Client: The target is a nucleotidyltransferase domain-containing protein from Pseudanabaena.

Target sequence: MSKTALELTLHERKAYCPARNLDSLQDEARWTEAWKIVHKIASLLRDRYRTKQIIVFGSLTNKERFTRYSDIDLAISGLTFKQFYQAVDDIELLARDFKVDLVNLDRCRQSVAERINREGLAI

Starting binder: SFYFSRAFRRLMRDIIDRGEGAKDKEAKKELVKDVRRFLEKQEADGFSEEEREEMRELIKAIEEEL

Modelled complex:
Amino acid sequence: MSKTALELTLHERKAYCPARNLDSLQDEARWTEAWKIVHKIASLLRDRYRTKQIIVFGSLTNKERFTRYSDIDLAISGLTFKQFYQAVDDIELLARDFKVDLVNLDRCRQSVAERINREGLAI
Amino acid sequence: SFYFSRAFRRLMRDIIDRGEGAKDKEAKKELVKDVRRFLEKQEADGFSEEEREEMRELIKAIEEEL
């Protein structure tokens, strides 16, 4: 009598669930793609806008937390008010199908800036 | 951390572009009046408080150039 799905161990059930493996591969591929886009954004910001700080925060800083549904969270400083809005358009074009949450460190609430500086990754 | 809406971002850029294209101080003053009027109308209720505050900061930045 063969084992039923109810009799399989937790490990055996994970091994027989290929959709879980596909989700993990999709999440990893998305994470890798997100970092490639972040590096392109950083290059653009430095070349075009002379950005002082670029900080990655949120789930992108922790591979285990990043999923295919995750946004790219960036904080920047050193742009004028007008330059910030010009950069938003440039970033959105570069990001293609990623949603980018862009924070102006020079104009955000202090509690937000403190959290980003504490938890973020400067690049 | 806050991603402003696409509609808001386009409006902000349009205001900035109009300010950059203004030929004299009077055109910039008219822009400021128009933006203030927009903020006072119910149409601005479609934007978050954070977005409305950002528009107020843009007005202030334009006025400092006058």
């Amino acid at each position: 009598m063969s084992k039923t799905a109810l009799e399989l161990t937790l490990h055996e059930r994970k091994a027989y669930c290929p959709a879980r493996n596909l989700d993990s591969l999709q999440d990893e591929a998305r994470w890798t793609e997100a970092w490639k886009i972040v590096h392109k954004i950083a290059s653009l910001l430095r070349d075009r806008y002379r950005t002082k700080q670029i900080i990655v925060f949120g789930s992108l800083t922790n591979k285990e937390r990043f999923t295919r549904y995750s946004d790219i969270d960036l904080a920047i400083s050193g742009l004028t008010f007008k330059q910030f809005y010009q950069a938003v358009d440039d970033i959105e074009l570069l990001a293609r199908d990623f949603k980018v949450d862009l924070v102006n460190l020079d104009r955000c609430r202090q509690s937000v800036a403190e959290r980003i500086n504490r938890e973020g990754l400067a690049i | 951390s806050f991603y402003f809406s696409r509609a808001f971002r386009r409006l902000m850029r349009d205001i900035i572009d109009r300010g950059e294209g203004a030929k004299d101080k009077e055109a910039k003053k008219e822009l400021v009046k128009d933006v203030r009027r927009f903020l006072e109308k119910q149409e601005a209720d479609g934007f978050s408080e954070e977005e409305r505050e950002e528009m107020r900061e843009l007005i202030k930045a334009i006025e400092e150039e006058l």

Consultant: Every structure and outcome here comes from computed predictions, not measurements.

Client: The first mutant changes binder Ala61 to Asp, in helix 3, where alanine makes no lasting contact. Is that a predicted gain or loss for binding?

Consultant: Neither one. Asp61 grazes target Phe81, while binder Arg13 stops resting against target Asp89 and binder Glu50 loses its salt bridge to target Arg109. The starting design remains the parent sequence.

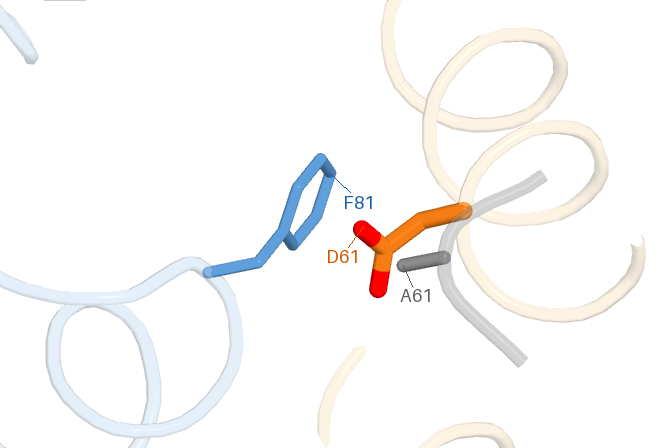
Ala61 to Asp near target Phe81, with the old side chain gray, the new one orange and the target blue. Throughout, dashed lines are the polar contacts of just the one model drawn; some don't hold up in repeat predictions, and the text doesn't count them.

Client: Binder Phe2, in the opening loop, leans on target Val112. Is predicted binding lost with Phe2 to Val?

Consultant: No, it's preserved, though the change isn't kept. Valine loses that contact, but binder Tyr3 picks up target Phe57 and Val103, and binder Arg10 pairs with target Asp89, which may compensate.

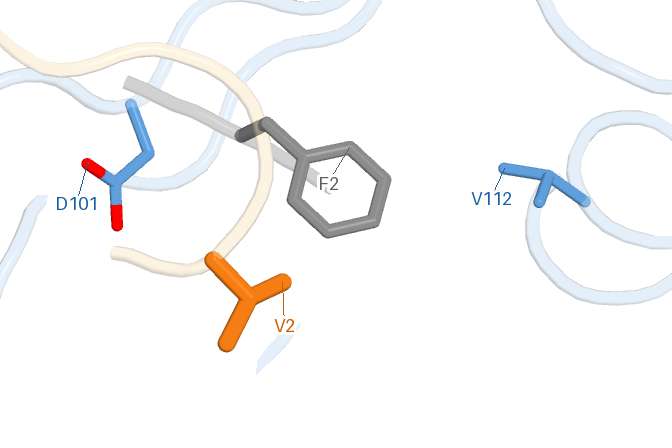
Phe2 to Val, with target Asp101 and Val112.

Client: In binder helix 1, Phe8 touches target Tyr85, and Arg9 touches target Val88 and pairs with Glu92. Following Phe8 to Val and Arg9 to Asp, how does the binder compare with the parent sequence?

Consultant: It's predicted to bind far worse, with no reliable placement on the target. Valine offers less surface and aspartate could repel target Glu92, but their effects can't be separated.

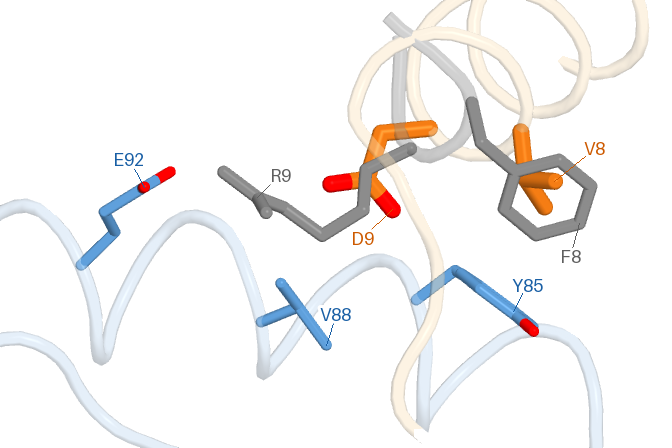
Phe8 to Val and Arg9 to Asp, overlaid on the parent pose by target Tyr85, Val88 and Glu92.

Client: Binder Met12 and Leu58 touch target Phe81, Met12 and Ile16 touch target Tyr85, Ile16 also meets target Lys82, and Glu50 pairs with target Arg109. Are Met12 to Leu, Ile16 to Tyr, Glu50 to Tyr and Leu58 to Asn likely to make it stickier?

Consultant: No, it's predicted to be far less sticky, and no dependable complex emerges. Reshaping the nonpolar contacts while removing a salt bridge may be too much.

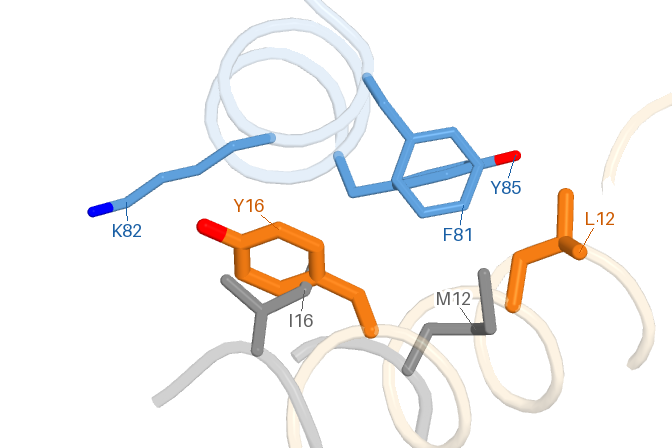
Met12 to Leu and Ile16 to Tyr, near target Phe81, Lys82 and Tyr85.

Client: Binder Glu57, in helix 3, lies against target Phe81 and forms a salt bridge with Arg107. Is the Glu57 to Gly mutant a stronger binder or a weaker one?

Consultant: A stronger one in the prediction, and it becomes the parent sequence. Gly57 only brushes target Phe81, and binder Tyr3 gains target Val103. Perhaps removing a charged side chain beside the aromatic ring is worth more than the salt bridge.

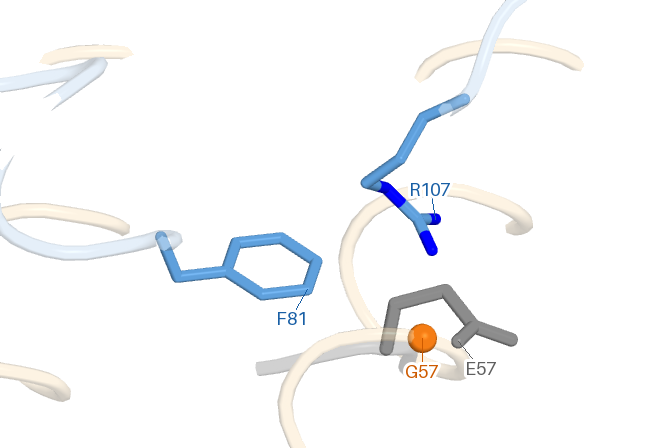
Glu57 to Gly, beside target Phe81 and Arg107.

Client: Binder Phe8 now just skims target Tyr85. Does the Phe8 to Tyr mutant hold on more tightly?

Consultant: Seemingly not; its predicted grip loosens sharply, leaving its position uncertain. The added hydroxyl may be hard to accommodate, though so light a contact doesn't explain the drop.

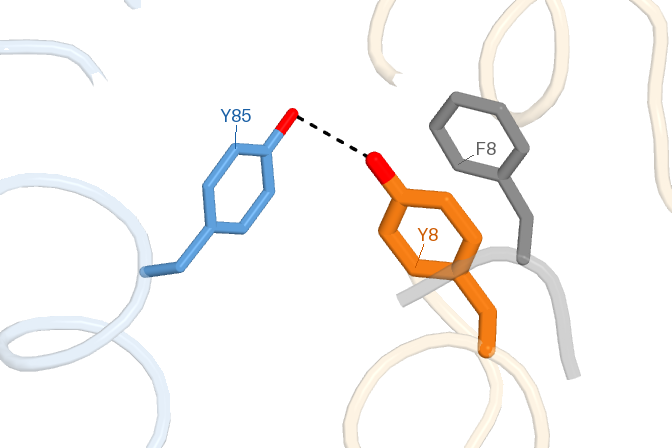
Phe8 to Tyr, beside target Tyr85.

Client: In binder helix 3, Glu54 touches target Phe81, hydrogen-bonds to Tyr85 and pairs with Arg107. Binder Gly57 and Ala61 graze target Phe81, while Glu53 has no regular partner. Would Glu53 to Asp, Glu54 to Trp, Gly57 to Arg and Ala61 to Val be a gain or a loss?

Consultant: A large predicted loss, without a trustworthy bound structure. Tryptophan can't keep the salt bridge, and the new arginine may repel target Arg107, though neither is tested alone.

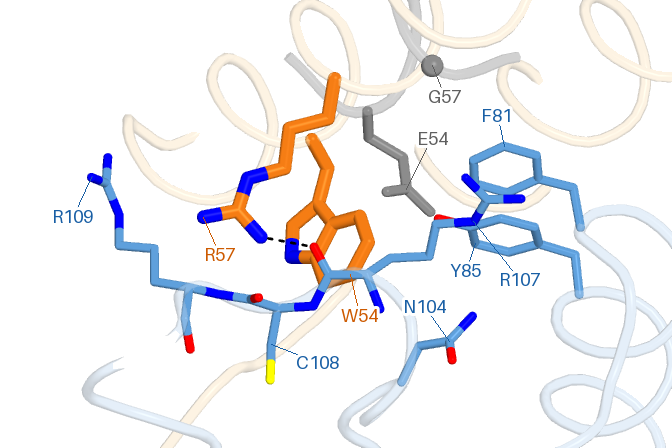
Glu54 to Trp and Gly57 to Arg, near target Phe81, Tyr85 and Arg107.

Client: Binder Leu58, in helix 3, rests against target Phe81. Is binding lost with Leu58 to Trp?

Consultant: No, it's predicted to be preserved, and the parent sequence stays. Tryptophan keeps that contact, binder Ile16 also reaches target Phe81, and binder Tyr3 loses target Val103. There seems to be room for bulk, but no reward.

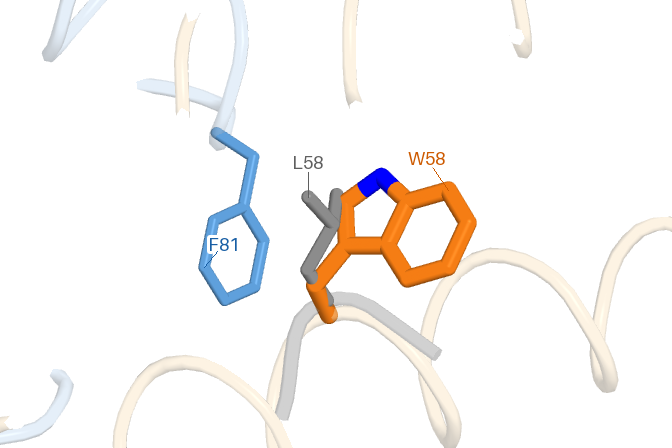
Leu58 to Trp, against target Phe81.

Client: Binder Glu50, in helix 3, forms a salt bridge with target Arg109. How does the binder compare following Glu50 to Phe?

Consultant: It's predicted to bind worse than the parent sequence. The ring lies against target Arg109 and binder Phe4 gains target Phe84, but binder Tyr3 loses target Val103. Nonpolar contact apparently can't replace the charge pair.

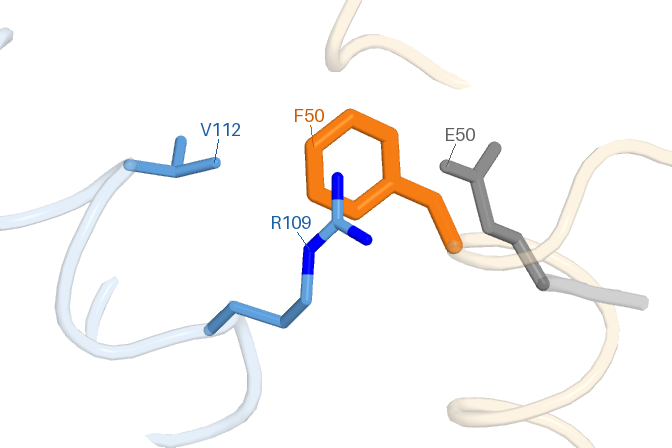
Glu50 to Phe, with target Arg109 and Val112.

Client: Binder Glu53 has no regular partner, while Glu54 engages target Phe81, Tyr85 and Arg107. Are Glu53 to Asp and Glu54 to Arg likely to make it stickier?

Consultant: No, the prediction is far less sticky, with no convincing docked arrangement. A positive charge facing target Arg107 is the likely problem, although Asp53 may contribute.

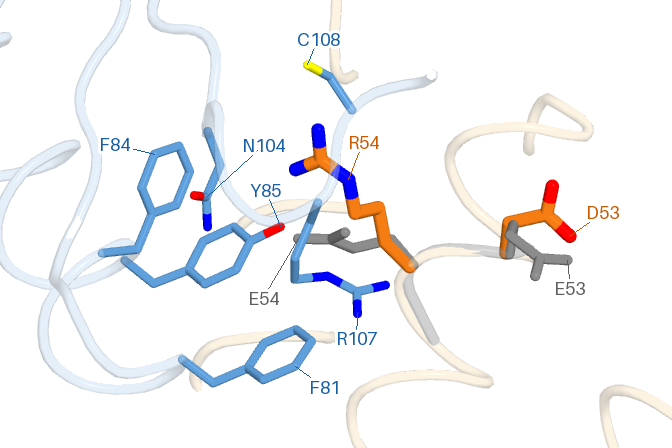
Glu53 to Asp and Glu54 to Arg, overlaid on the parent pose by target Phe81, Tyr85 and Arg107.

Client: Binder Arg9 touches target Val88 and pairs with Glu92, and binder Glu54 still meets target Phe81, Tyr85 and Arg107. Do Arg9 to Phe and Glu54 to Asp give a stronger binder or a weaker one?

Consultant: A stronger one, as modelled, and both carry forward. Phe9 nestles against target Phe84, Tyr85 and Val88, while Asp54 keeps the hydrogen bond and salt bridge. Binder Phe8 settles against target Tyr85, and binder Arg13 and Glu20 hydrogen-bond to target Gln86, Arg13 through that residue's backbone. An aromatic ring plausibly suits this nonpolar patch, but the credit belongs to the pair of changes.

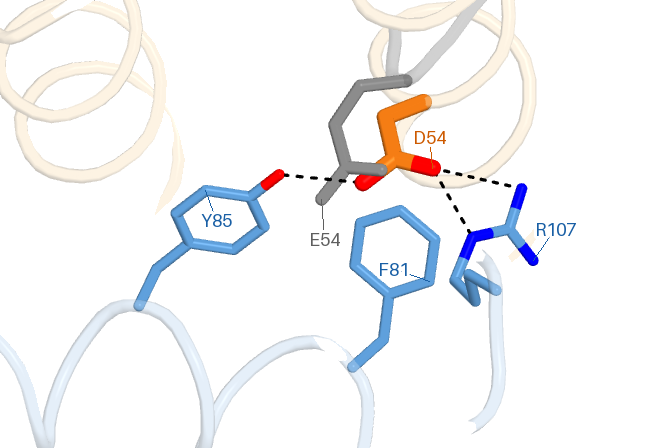
Glu54 to Asp, with target Phe81, Tyr85 and Arg107.

Client: Binder Ala61 has no lasting contact in this parent sequence. Does the Ala61 to Asp mutant hold on more tightly here?

Consultant: Seemingly not; its predicted grip loosens greatly. Asp61 presses against target Phe81, binder Phe9 loses target Phe84, and binder Tyr3 and Arg13 lose hydrogen bonds to target Asp73 and Gln86. A charge tolerated earlier, when it only grazed the ring, may now disturb the fit.

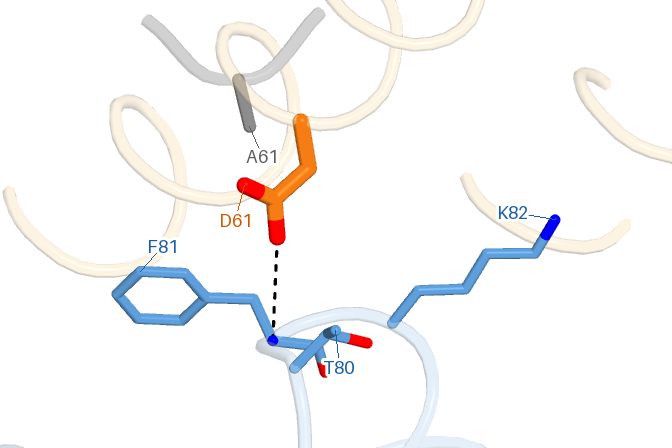
Ala61 to Asp, near target Thr80, Phe81 and Lys82.

Client: Binder Glu50 still pairs with target Arg109. Would Glu50 to Asp be a gain or a loss?

Consultant: A predicted gain, giving a new parent sequence. Asp50 keeps the salt bridge and also sits snugly against target Arg109. The shorter acid probably allows a closer fit while retaining the charge that phenylalanine lacks.

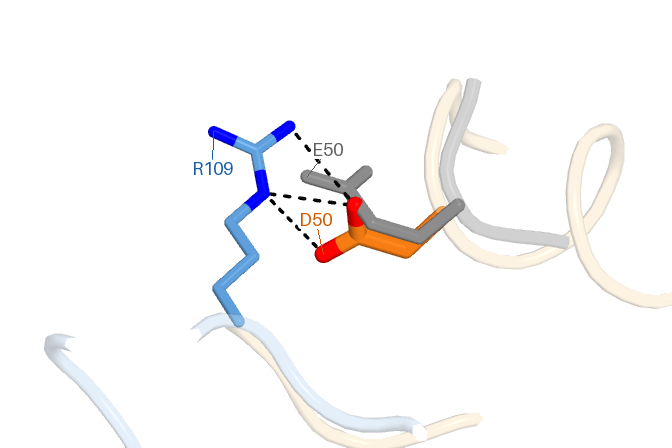
Glu50 to Asp, beside target Arg109.

Client: Binder Phe2 now touches target Phe57, Val103 and Val112, and binder Ile16 touches target Lys82, Tyr85 and Gln86. Binder Gly57 skims target Phe81 and Arg107, and binder Ala61 skims target Lys82. Is binding lost with Phe2 to Ala, Ile16 to Trp, Gly57 to Met and Ala61 to Glu?

Consultant: Yes, predicted binding declines steeply. Ala2 keeps only target Val112, while Trp16, Met57 and Glu61 all meet target Phe81. Binder Tyr3 and Arg13 again lose their hydrogen bonds. Crowding that ring while shrinking the loop's anchor could explain it.

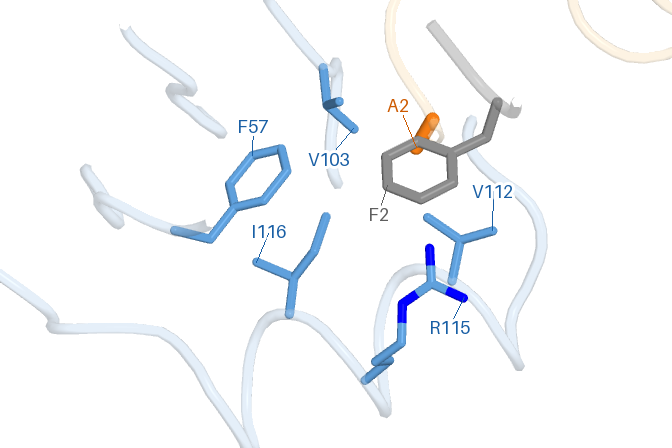
Phe2 to Ala, with target Phe57, Val103 and Val112.

Client: Binder Phe2 and Phe9 cover their nonpolar patches, Arg6 pairs with target Glu92, and Asp54 binds target Tyr85 and Arg107. How does the binder compare following Phe2 to Ile, Arg6 to Glu, Phe9 to Val and Asp54 to His?

Consultant: It's predicted to bind far worse, and can't be placed with confidence. Losing aromatic surface and the acid at position 54 may both matter.

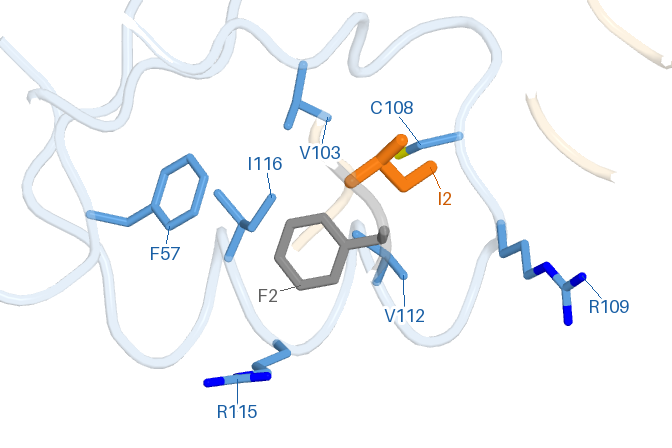
Phe2 to Ile, overlaid on the parent pose by target Phe57, Val103 and Val112.

Client: Binder Ile16, in helix 1, touches target Lys82, Tyr85 and Gln86. Is Ile16 to Val likely to make it stickier?

Consultant: No, predicted binding is about unchanged, so isoleucine stays. Valine keeps target Lys82 and Gln86 but loses Tyr85, and binder Met12 slips off target Phe81. A slightly smaller nonpolar residue seems sufficient.

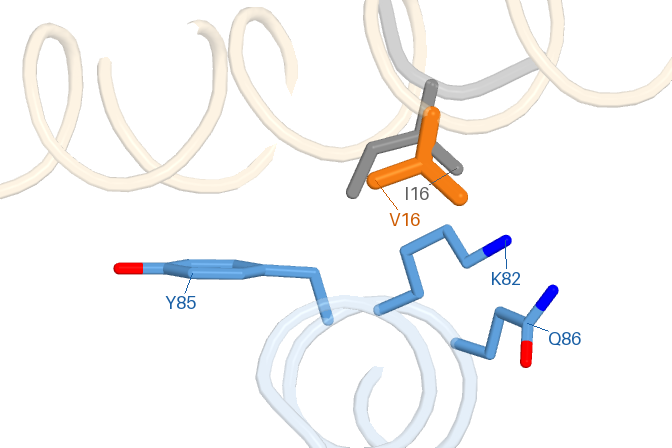
Ile16 to Val, with target Lys82, Tyr85 and Gln86.

Client: Binder Met12 spans target Phe81 and Tyr85, and binder Gly57 brushes target Phe81 and Arg107. Do Met12 to Thr and Gly57 to Ser give a stronger binder or a weaker one?

Consultant: A much weaker one by prediction, with no reliable binding geometry. Short, polar threonine probably can't span those rings, though serine may share the blame.

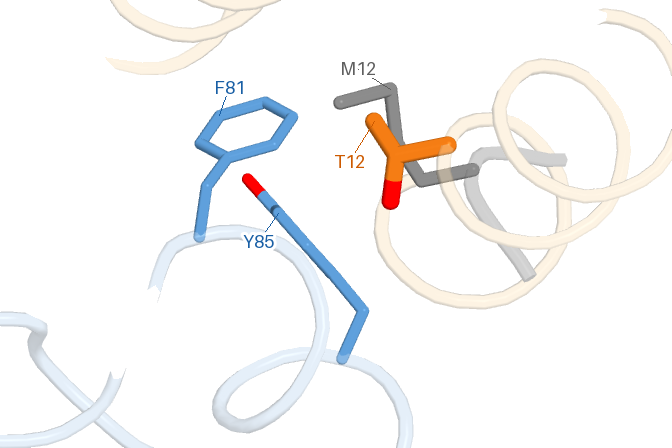
Met12 to Thr, near target Phe81 and Tyr85.

Client: In binder helix 1, Arg6 pairs with target Glu92 and Glu20 hydrogen-bonds to target Gln86. Binder Ala22, in a loop, and Lys29, in helix 2, make no lasting contact. With Arg6 to Asp, Glu20 to Asp, Ala22 to Leu and Lys29 to Arg, does it hold on more tightly?

Consultant: Seemingly yes, in the prediction, and all are kept. Asp6 pairs with target Lys99 instead, and Asp20 adds a salt bridge to target Lys82 while keeping its hydrogen bond. Leu22 and Arg29 stay off the interface. The new charge pairs may be responsible, but no change is isolated.

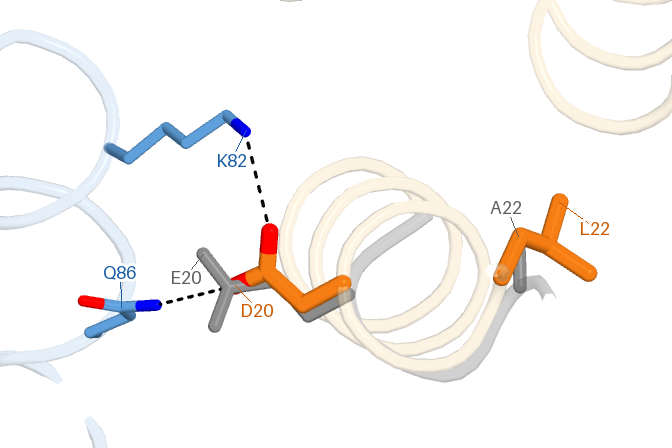
Glu20 to Asp and Ala22 to Leu, with target Lys82 and Gln86.

Client: Binder Ala61 now lightly touches target Phe81. Would Ala61 to Asp be a gain or a loss in this parent sequence?

Consultant: A large predicted loss. Aspartate again presses against target Phe81, suggesting that the ring tolerates a charge poorly once the contact is close.

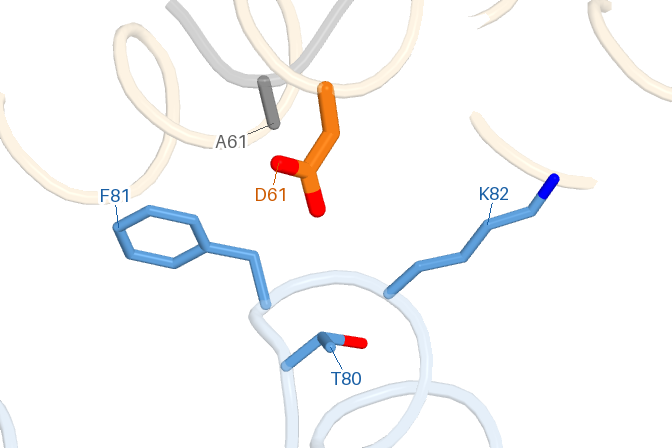
Ala61 to Asp, with target Thr80, Phe81 and Lys82.

Client: Which design is best overall?

Consultant: The one combining Arg6 to Asp, Arg9 to Phe, Glu20 to Asp, Ala22 to Leu, Lys29 to Arg, Glu50 to Asp, Glu54 to Asp and Glu57 to Gly. It's predicted to bind far better than the start, with a confidently modelled interface.

Final binder: SFYFSDAFFRLMRDIIDRGDGLKDKEAKRELVKDVRRFLEKQEADGFSEDEREDMRGLIKAIEEEL

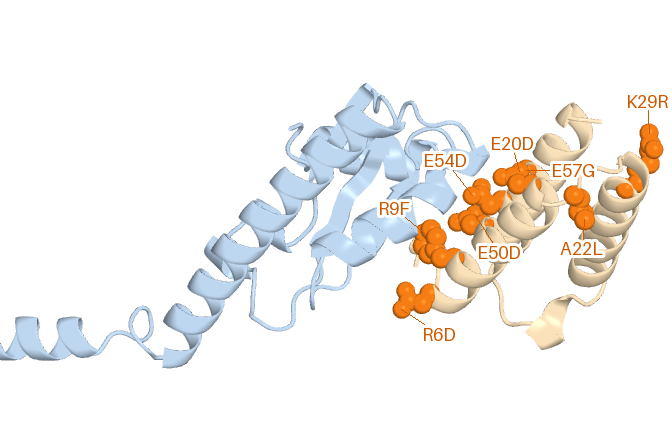
The final complex, with the target pale blue, the binder pale orange and side chains that differ from the start as orange spheres.

Client: What does this target want from a binder?

Consultant: The predictions favor nonpolar cover for target Phe81, Phe84, Tyr85 and Val88, supplied by binder Phe8, Phe9, Met12, Ile16 and Leu58. Position 16 tolerates valine and position 58 tryptophan. In the loop, binder Phe2 and Tyr3 cover target Phe57 and Val103, with Tyr3 hydrogen-bonding to target Asp73.

Around that core, they favor short acids facing positive charges: binder Asp50 with target Arg109, Asp54 with target Arg107, Asp6 with target Lys99 and Asp20 with target Lys82. Binder Arg13 supplies the opposite charge for target Asp89.

They also favor keeping binder positions 57 and 61 small and uncharged beside target Phe81. Avoid tyrosine at position 8, aspartate at 61 in the refined interface, and giving up the acid at 50 or, on evidence from combined changes only, at 54.